A protein surface made of exposed strands poses a mixed chemical problem: its backbone needs hydrogen-bond partners, its charged side chains need water or an opposite charge, and its nonpolar patches need cover. The periplasmic copper homeostasis protein CopC from Rhodoblastus presents such a site, here to a minibinder of 69 residues. All structures and outcomes that follow are computed predictions, judged at the interface, and none is a measurement.

The target sequence is: MQEKLRRRTLVSVLSFCAMVESASAHAHLQSANPAPDSIVATAPQEVWIAFSEAVEPSMSAIEIVGVQGPVAATGKAYVDQAAPAALIVKLAQPLPAGAYETRWRCVGKDSHAMRGSYHFEVRP

The starting binder is: SWRRELKAAETEEELERFIRKMWREIRAAEGEEGEAPEESESFSEEYFQDMRRFLRREFYRFQREKRQQ

Co-folded model of the target and the binder:
């Protein structure tokens, strides 16, 4: 979608809208491991997402889905108290080779919810 | 903040109304690229029940703190 900014607000000569500012007002994905659209050689045993601000883990979530369906985790997603913007989920088993989708949602400090997804692949 | 709104609830009816409001907002959240991915129904139900248990626990903790002040 080459004009995704236009469905947010008024289109200007530079195709900017007020929503550019609001993206910085809500938690959003800054980085992740495995990274979005990456291919990893080592089967991960956890997935983490670093957000732009601290998130409430009890109202945030990560689900990983492979070709055989949702992947089992050992527990709910949590944050390290030293890094409350990094939401972590530990996997019950190392992920086998294949394609995966990470589906996530978060609630930031202002109670606004965001969600998204990305793919990665495990290819030893 | 959700903490402030939760502290303002005084009855269980207000608490459950707040929980439903939060759930509606979470389900309605848009993704960064304009489309929200689907989640499995079992994951969504489990998440909702976990969120509800958390908010209920916090509500009763706040009520105890108010009575002890």
């Amino acid at each position: 979608m080459q004009e995704k900014l236009r469905r947010r607000t008024l289109v200007s000569v530079l195709s900017f809208c007020a929503m550019v500012e609001s993206a910085s007002a809500h938690a959003h994905l800054q980085s992740a491991n495995p990274a979005p659209d990456s291919i990893v050689a080592t089967a991960p045993q956890e997935v983490w997402i670093a957000f732009s601000e601290a998130v409430e883990p009890s109202m945030s979530a990560i689900e990983i889905v492979g070709v055989q369906g949702p992947v089992a985790a050992t527990g709910k997603a949590y944050v390290d108290q030293a890094a409350p913007a990094a939401l972590i989920v530990k996997l019950a088993q190392p992920l086998p080779a294949g394609a995966y989708e990470t589906r996530w949602r978060c609630v930031g400090k202002d109670s606004h919810a965001m969600r998204g997804s990305y793919h990665f692949e495990v290819r030893p | 903040s959700w903490r402030r709104e939760l502290k303002a609830a005084e009855t269980e009816e207000e608490l459950e109304r707040f929980i439903r409001k939060m759930w509606r907002e979470i389900r309605a959240a848009e993704g960064e690229e304009g489309e929200a991915p689907e989640e499995s129904e079992s994951f969504s139900e489990e998440y909702f029940q976990d969120m509800r248990r958390f908010l209920r626990r916090e509500f009763y903790r706040f009520q105890r703190e108010k009575r002890q002040q």

The binder meets CopC with three helices and a long loop between the second and third. The loop runs along the target's strands, past Arg103, Arg105 and Arg115, while the third helix lies by the target's Met59, Ala61 and Glu63. Each trial makes one or two swaps in the best design so far, called the template.

Trial 1 swaps the binder's Ala36 to Val and Met51 to Arg. Ala36, in the loop, grazes target Arg115, and Met51, in the third helix, rests on target Met59. According to the prediction, the pair makes the binder far worse at holding the target, and it is dropped. No reliable bound arrangement emerges. Forcing a charge against nonpolar Met59 is a plausible cause, although Val36 may contribute.

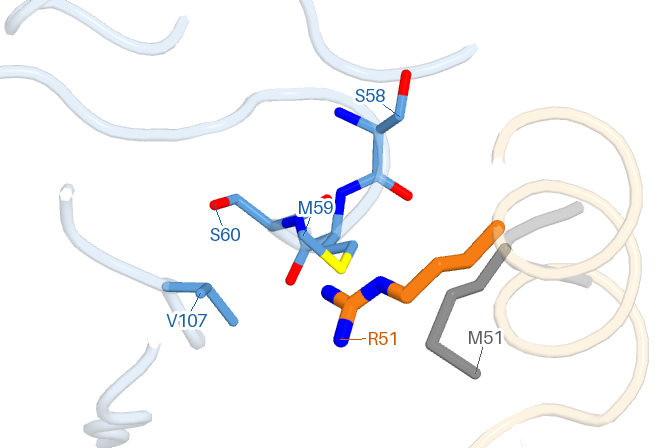
Met51 to Arg, laid onto the template's pose near Ser58, Met59, Ser60 and Val107, with the old side chain gray, the new one orange and target residues blue. Here and below, any dashes link polar atoms that lie close in one sampled model; the text counts only contacts that most of the models share.

Trial 2 swaps Pro37 to Glu in the loop and Ser44 to Leu in the third helix. The proline lies against target Arg115, Gly116 and Ser117, while the serine hardly reaches Arg105. Of the two designs, the better predicted binder is the variant, by a wide margin, and it becomes the template. Glu37 lies against target Glu101 and Arg103, Leu44 stays peripheral, and binder Ile26 and Arg27 gain backbone hydrogen bonds to Arg105. Removing the rigid proline may let the loop settle differently, but neither swap is tested alone.

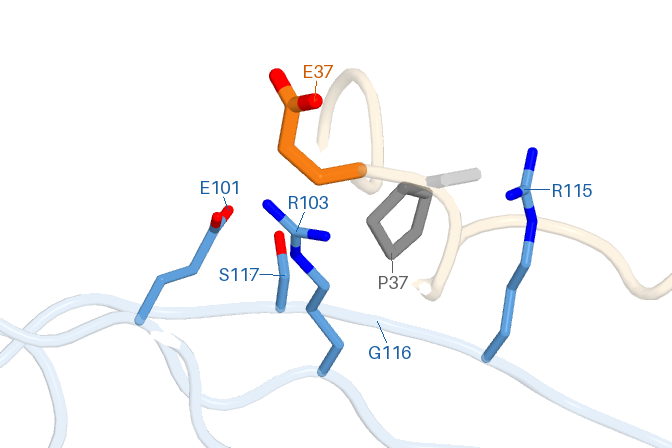
Pro37 to Glu, with target Glu101, Arg103, Arg115, Gly116 and Ser117.

Trial 3 swaps Glu35 to Lys and Glu39 to Lys, both in the loop. Glu35 has no lasting target contact, whereas Glu39 lies among target Glu63, Arg103 and Arg105, forming a salt bridge with the last. The binder carrying both lysines is predicted to fall far short of the template, which stays. It finds no dependable pose, probably because position 39 now sets a positive charge against arginines.

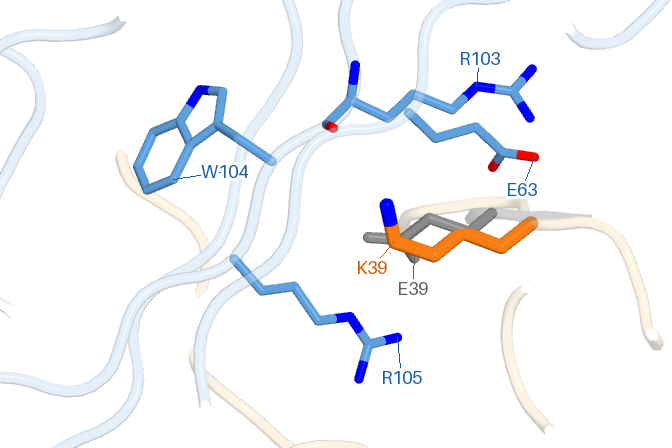
Glu39 to Lys, with target Glu63, Arg103, Trp104 and Arg105.

Trial 4 swaps Ile26 to Tyr and Glu35 to Arg. Ile26, in the second helix, touches target Val107 and makes a backbone hydrogen bond to Arg105; Glu35 has no steady partner. The calculation says these swaps greatly weaken the binder's hold, so neither is kept. Tyr26 retains the hydrogen bond but leans on Arg105 instead of Val107, and binder Arg27 loses its own bond to Arg105. Since Arg35 stays free of the target, a poorly fitting ring is the likelier cause.

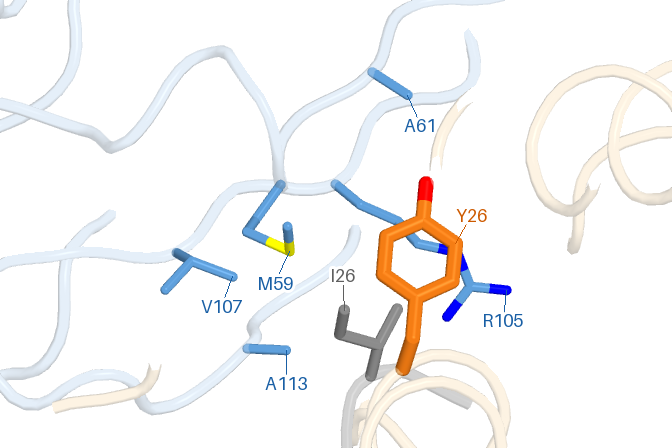
Ile26 to Tyr, with target Met59, Ala61, Arg105, Val107 and Ala113.

Trial 5 swaps Phe43 to Leu in the third helix, where the ring covers target Ala61, Ile62 and Glu63. Between template and variant, the prediction strongly favors the template. Leu43 only brushes Glu63, and contacts shift elsewhere: binder Arg27 loses its hydrogen bond to Arg105, while Asp50 gains a salt bridge to target Lys76. Leucine's shape may seat this helix differently in the present template.

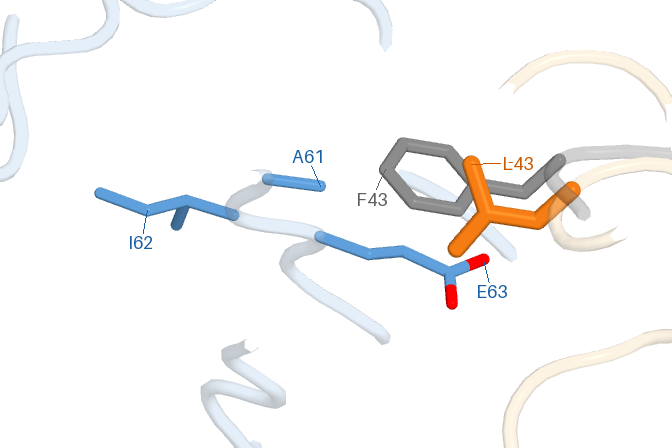
Phe43 to Leu, with target Ala61, Ile62 and Glu63.

Trial 6 swaps Ile26 to Val and Glu32 to Gln. Ile26 touches target Val107, and Glu32, in the loop, nestles against target His28, Leu29 and Trp104, hydrogen bonding to the backbones of Leu29 and Arg115. This variant is computed to bind far less well than the template and is set aside. Gln32 reproduces the glutamate's contacts, but Val26 no longer reaches Val107, and binder Arg27 loses its backbone bond. That points tentatively to the shorter side chain at 26.

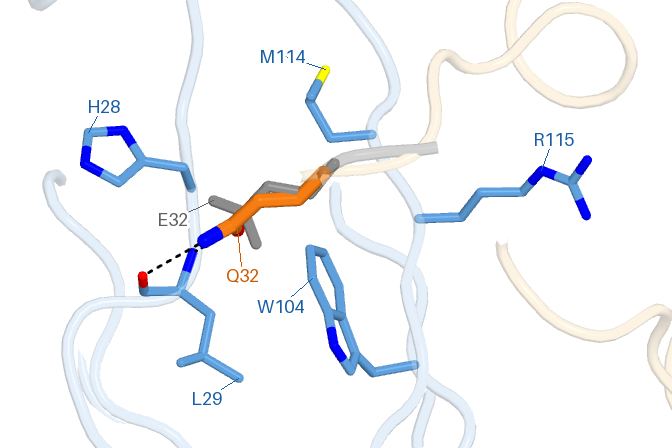
Glu32 to Gln, with target His28, Leu29, Trp104, Met114 and Arg115.

Trial 7 swaps Glu37 to Pro and Phe43 to Tyr. The glutamate touches target Glu101 and Arg103, and the phenylalanine spans target Ala61 to Glu63. By prediction, the changes leave the binder much worse at holding CopC, and the template stands. Pro37 meets Arg103 and Ser117, Tyr43 touches only Glu63, and binder Arg27 loses its bond to Arg105. Restoring proline may undo the gain of trial 2, though the added hydroxyl could also cost.

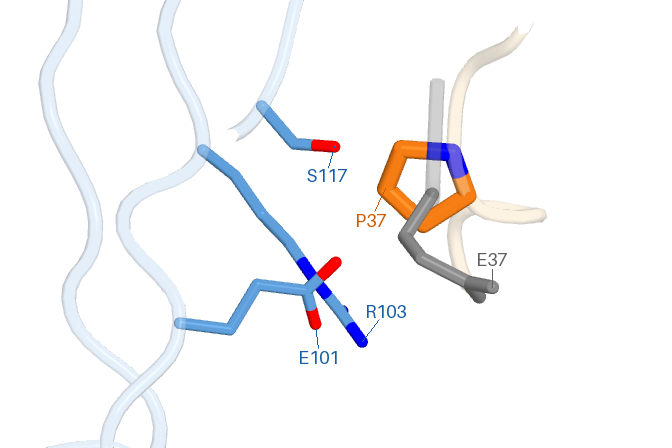
Glu37 to Pro, with target Glu101, Arg103 and Ser117.

Trial 8 swaps Ala9 to Leu and Arg27 to Gln. Ala9 occupies a loop without steady target contact; Arg27, in the second helix, has its backbone bond to target Arg105 but also brings a like charge near it. Neither design is the clearly better predicted binder, so the template remains. Leu9 makes no lasting contact and Gln27 scarcely meets Arg105. Relief of repulsion may offset the lost hydrogen bond.

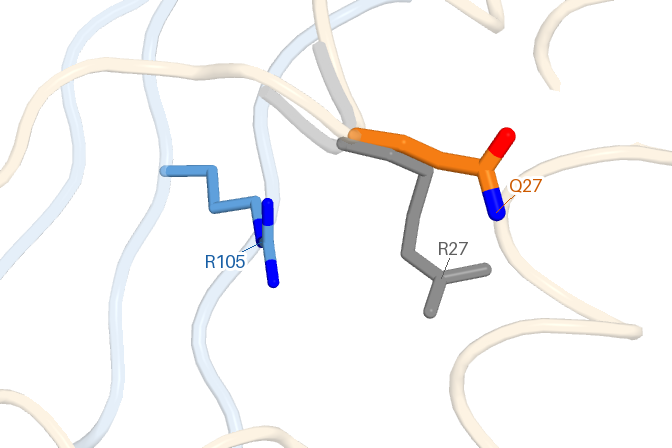
Arg27 to Gln, with target Arg105.

Trial 9 swaps Glu30 to Pro in the loop and Tyr47 to Leu in the third helix. Glu30 pairs backbone to backbone with target Arg115. Tyr47 covers target Met59, Ser60, Ala61 and Arg105 and hydrogen bonds to the Met59 backbone. The binder carrying both is predicted to outperform the template, and replaces it. Pro30 keeps the backbone pairing and adds contact with target Met114, while Leu47 covers the same patch without the hydrogen bond. Proline may steady the loop, or leucine may fit more snugly; their contributions cannot be separated.

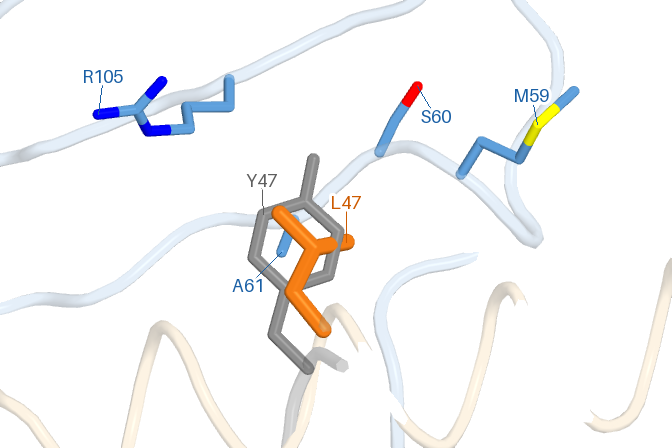
Tyr47 to Leu, with target Met59, Ser60, Ala61 and Arg105.

Trial 10 swaps Phe43 to Val, again removing the ring from target Ala61, Ile62 and Glu63. According to the prediction, this improves the binder's hold, and Val43 joins the template. Valine touches only Glu63, but binder Ile26 now reaches target Met59, and Ala29 and Ala36 gain backbone hydrogen bonds to Arg115. A compact side chain may let other parts settle closer. Size alone cannot explain the contrast with leucine, which was tried before positions 30 and 47 changed.

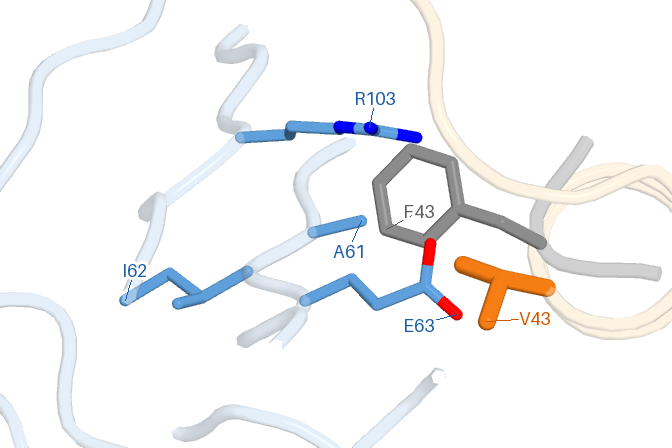
Phe43 to Val, with target Ala61, Ile62, Glu63 and Arg103.

Trial 11 swaps Met22 to Asn and Ser40 to His. Met22, in the second helix, skims target Met59 and Ser111, and Ser40, in the loop, hydrogen bonds to target Glu63. In predicted binding there is little to choose between the designs, and the template is retained. Asn22 still skims Met59. His40 preserves the bonds and adds packing against target Glu63, Val65 and Pro70, which apparently brings little net benefit.

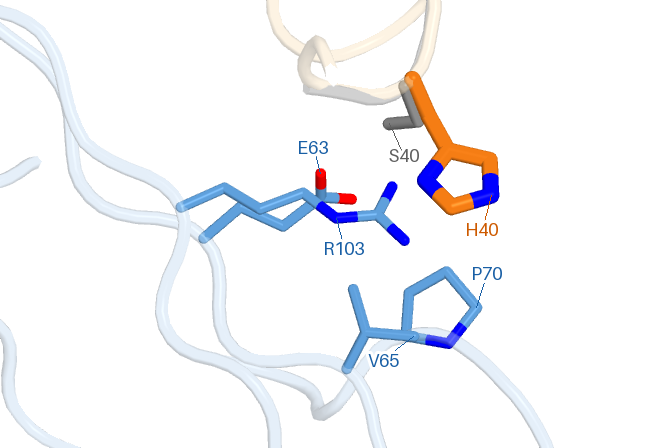
Ser40 to His, with target Glu63, Val65, Pro70 and Arg103.

Trial 12 swaps Ile26 to Leu and Leu47 to Trp. Ile26 bridges target Met59 and Val107, and Leu47 covers target Met59, Ser60, Ala61 and Arg105. The resulting binder is modelled as far weaker than the template and is discarded. Leu26 keeps only its backbone bond, Trp47 loses Met59 and Ser60, and binder Glu37 leaves its partners. Both swaps give up contact with Met59, so either altered shape could be responsible.

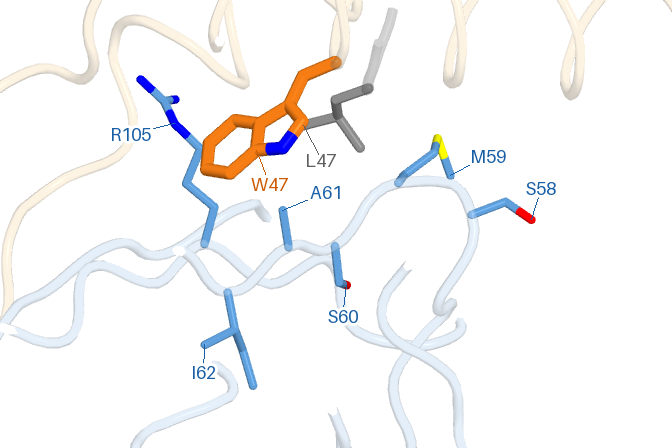
Leu47 to Trp, with target Ser58 through Ile62 and Arg105.

Trial 13 swaps Ala29 to Trp. This loop alanine sits against target Ala113, Met114 and Arg115, with a backbone hydrogen bond to the last. The computed effect is a much poorer hold on the target, so alanine stays. No trustworthy complex is predicted. Where the loop approaches a strand this closely, there is probably no room for an indole ring.

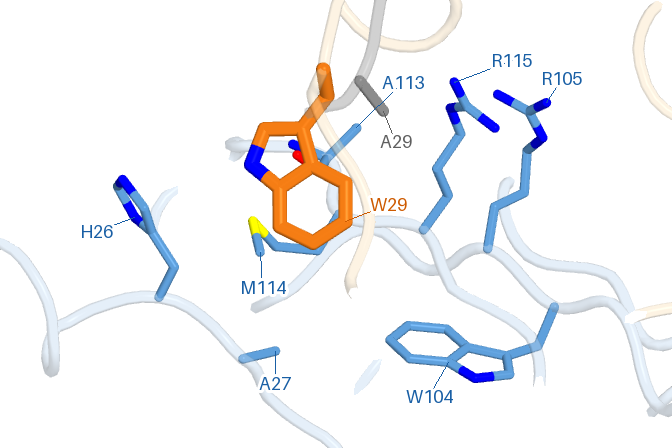
Ala29 to Trp, laid onto the template's pose near target Trp104, Ala113, Met114 and Arg115.

Trial 14 swaps Ile26 to Phe and Pro30 to Glu. The isoleucine contacts target Met59 and Val107; the proline touches target Met114 and pairs with the Arg115 backbone. Of the two designs, the template is by far the better predicted binder. The variant cannot be placed with confidence. Because earlier templates accommodate Glu30, suspicion falls mainly on the bulky ring at 26.

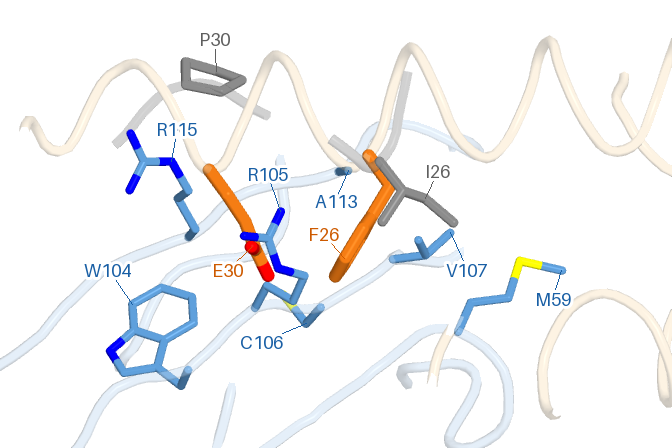
Ile26 to Phe and Pro30 to Glu, laid onto the template's pose near target Met59, Arg105, Val107 and Arg115.

Trial 15 swaps Ser1 to Pro and Leu47 to Val. The terminal serine lightly touches target Asp110 and Ser111, while Leu47 spans target Met59 to Ala61 and Arg105. With these swaps the binder is expected to underperform the template, which is kept. Pro1 lies more fully against its neighbors, but Val47 retains only Met59. Valine seems too short to cover the patch, although an effect of the proline is not excluded.

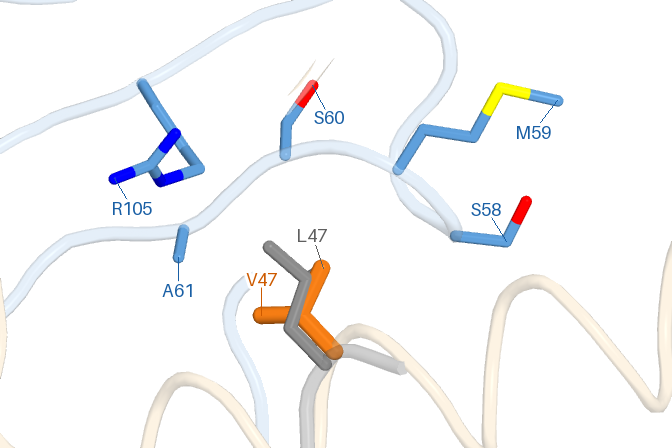
Leu47 to Val, with target Ser58, Met59, Ser60, Ala61 and Arg105.

Trial 16 swaps Arg3 to Ile in the first helix, where the arginine just reaches target Glu56. The prediction makes the binder about as good as before at holding the target, and the template is unchanged. Ile3 has no steady contact, and binder Trp2 now touches Glu56. The arginine's glancing approach to an opposite charge seems worth little.

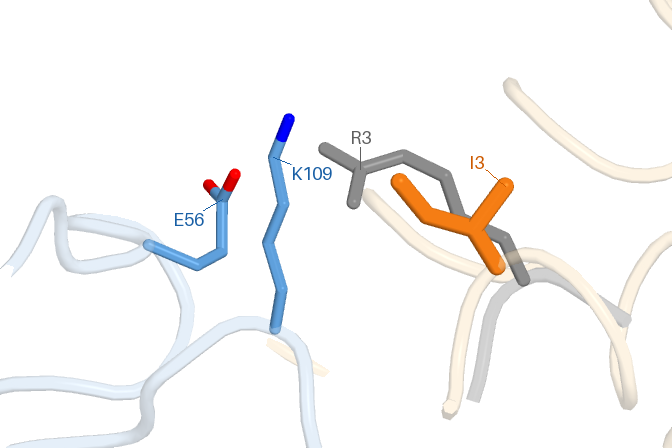
Arg3 to Ile, with target Glu56 and Lys109.

Trial 17 swaps Leu55 to Val in the third helix, at a position resting on target Met59. Neither design emerges as the better predicted binder, so leucine stays. Val55 only grazes Met59, and binder Leu47 loses touch with Ala61. Other binder residues still surround Met59, which may explain the tolerance.

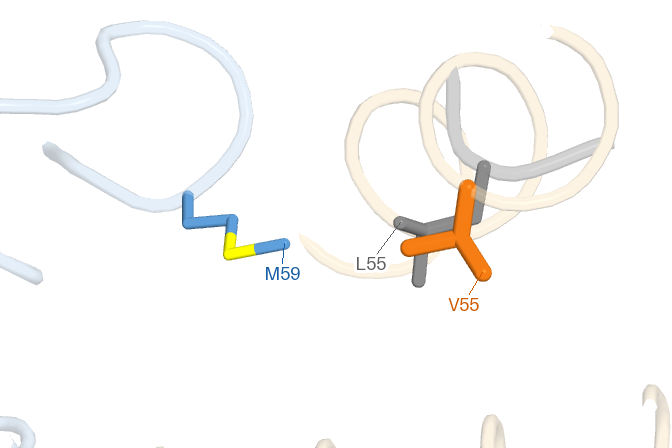
Leu55 to Val, with target Met59.

Trial 18 swaps Glu39 to Arg, replacing a residue that lies against target Arg103 and forms a salt bridge with Arg105. The binder carrying it trails the template by a large margin in predicted binding and is not kept. Arg39 touches only Arg103, while binder Ile26 loses target Met59 and Glu32 loses target His28. This single swap supports the reading of trial 3: charge reversal here likely turns attraction into repulsion.

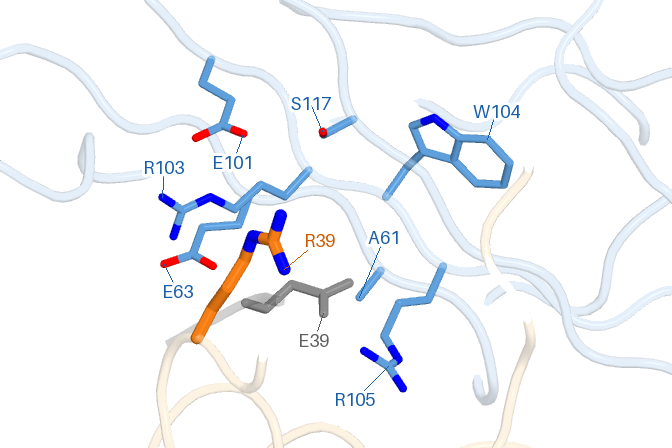
Glu39 to Arg, with target Glu63, Glu101, Arg103 and Arg105.

Trial 19 swaps Arg3 to Leu, at the marginal contact with target Glu56. By the calculation, the binder holds the target no better or worse, and the template stands. As with isoleucine, the new side chain has no steady partner and binder Trp2 meets Glu56, suggesting that position 3 contributes little.

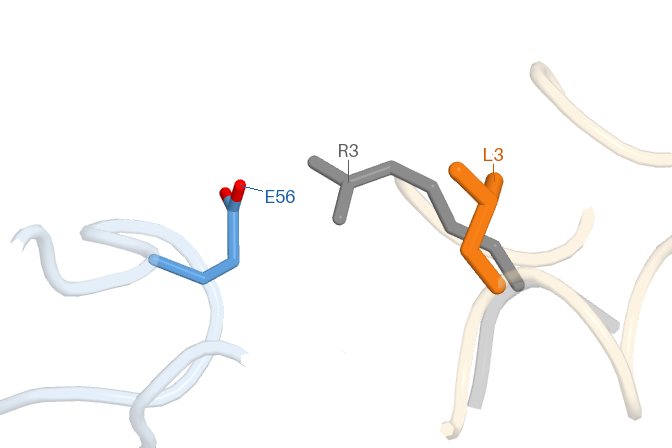
Arg3 to Leu, with target Glu56.

The best design overall is the template from trial 10, carrying Glu30 to Pro, Pro37 to Glu, Phe43 to Val, Ser44 to Leu and Tyr47 to Leu. It is predicted to bind far better than the starting design, with a confidently modelled interface.

Its sequence is: SWRRELKAAETEEELERFIRKMWREIRAAPGEEGEAEEESESVLEELFQDMRRFLRREFYRFQREKRQQ

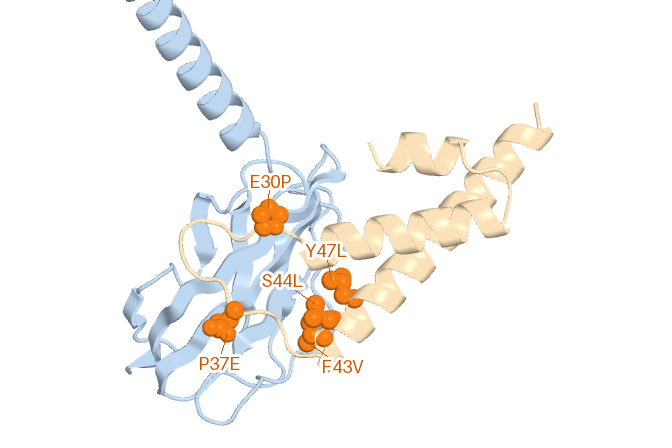
The whole final complex, with the target pale blue, the binder pale orange and side chains that differ from the start as orange spheres.

The predictions favor a binder whose loop follows CopC's strands closely, making backbone hydrogen bonds to target Arg115, Arg103 and Glu63. That loop does best with a small residue at 29 and an acid at 39 facing target Arg105. Pro30 and Glu37 belong to the favored arrangement, though each arrives with a second swap. Position 40 keeps its bonds to Glu63 with either serine or histidine.

Around target Met59, the predictions favor medium-sized nonpolar side chains: isoleucine at 26, reaching also to Val107, leucine at 47 and methionine at 51, all on the evidence of paired swaps. Valine suits position 43 in the final setting, while positions 3 and 55 tolerate the changes tried. The things to avoid are positive charge at 39 and probably 51, bulk at 29, and the assumption that similar nonpolar residues are interchangeable at 26, 43 or 47.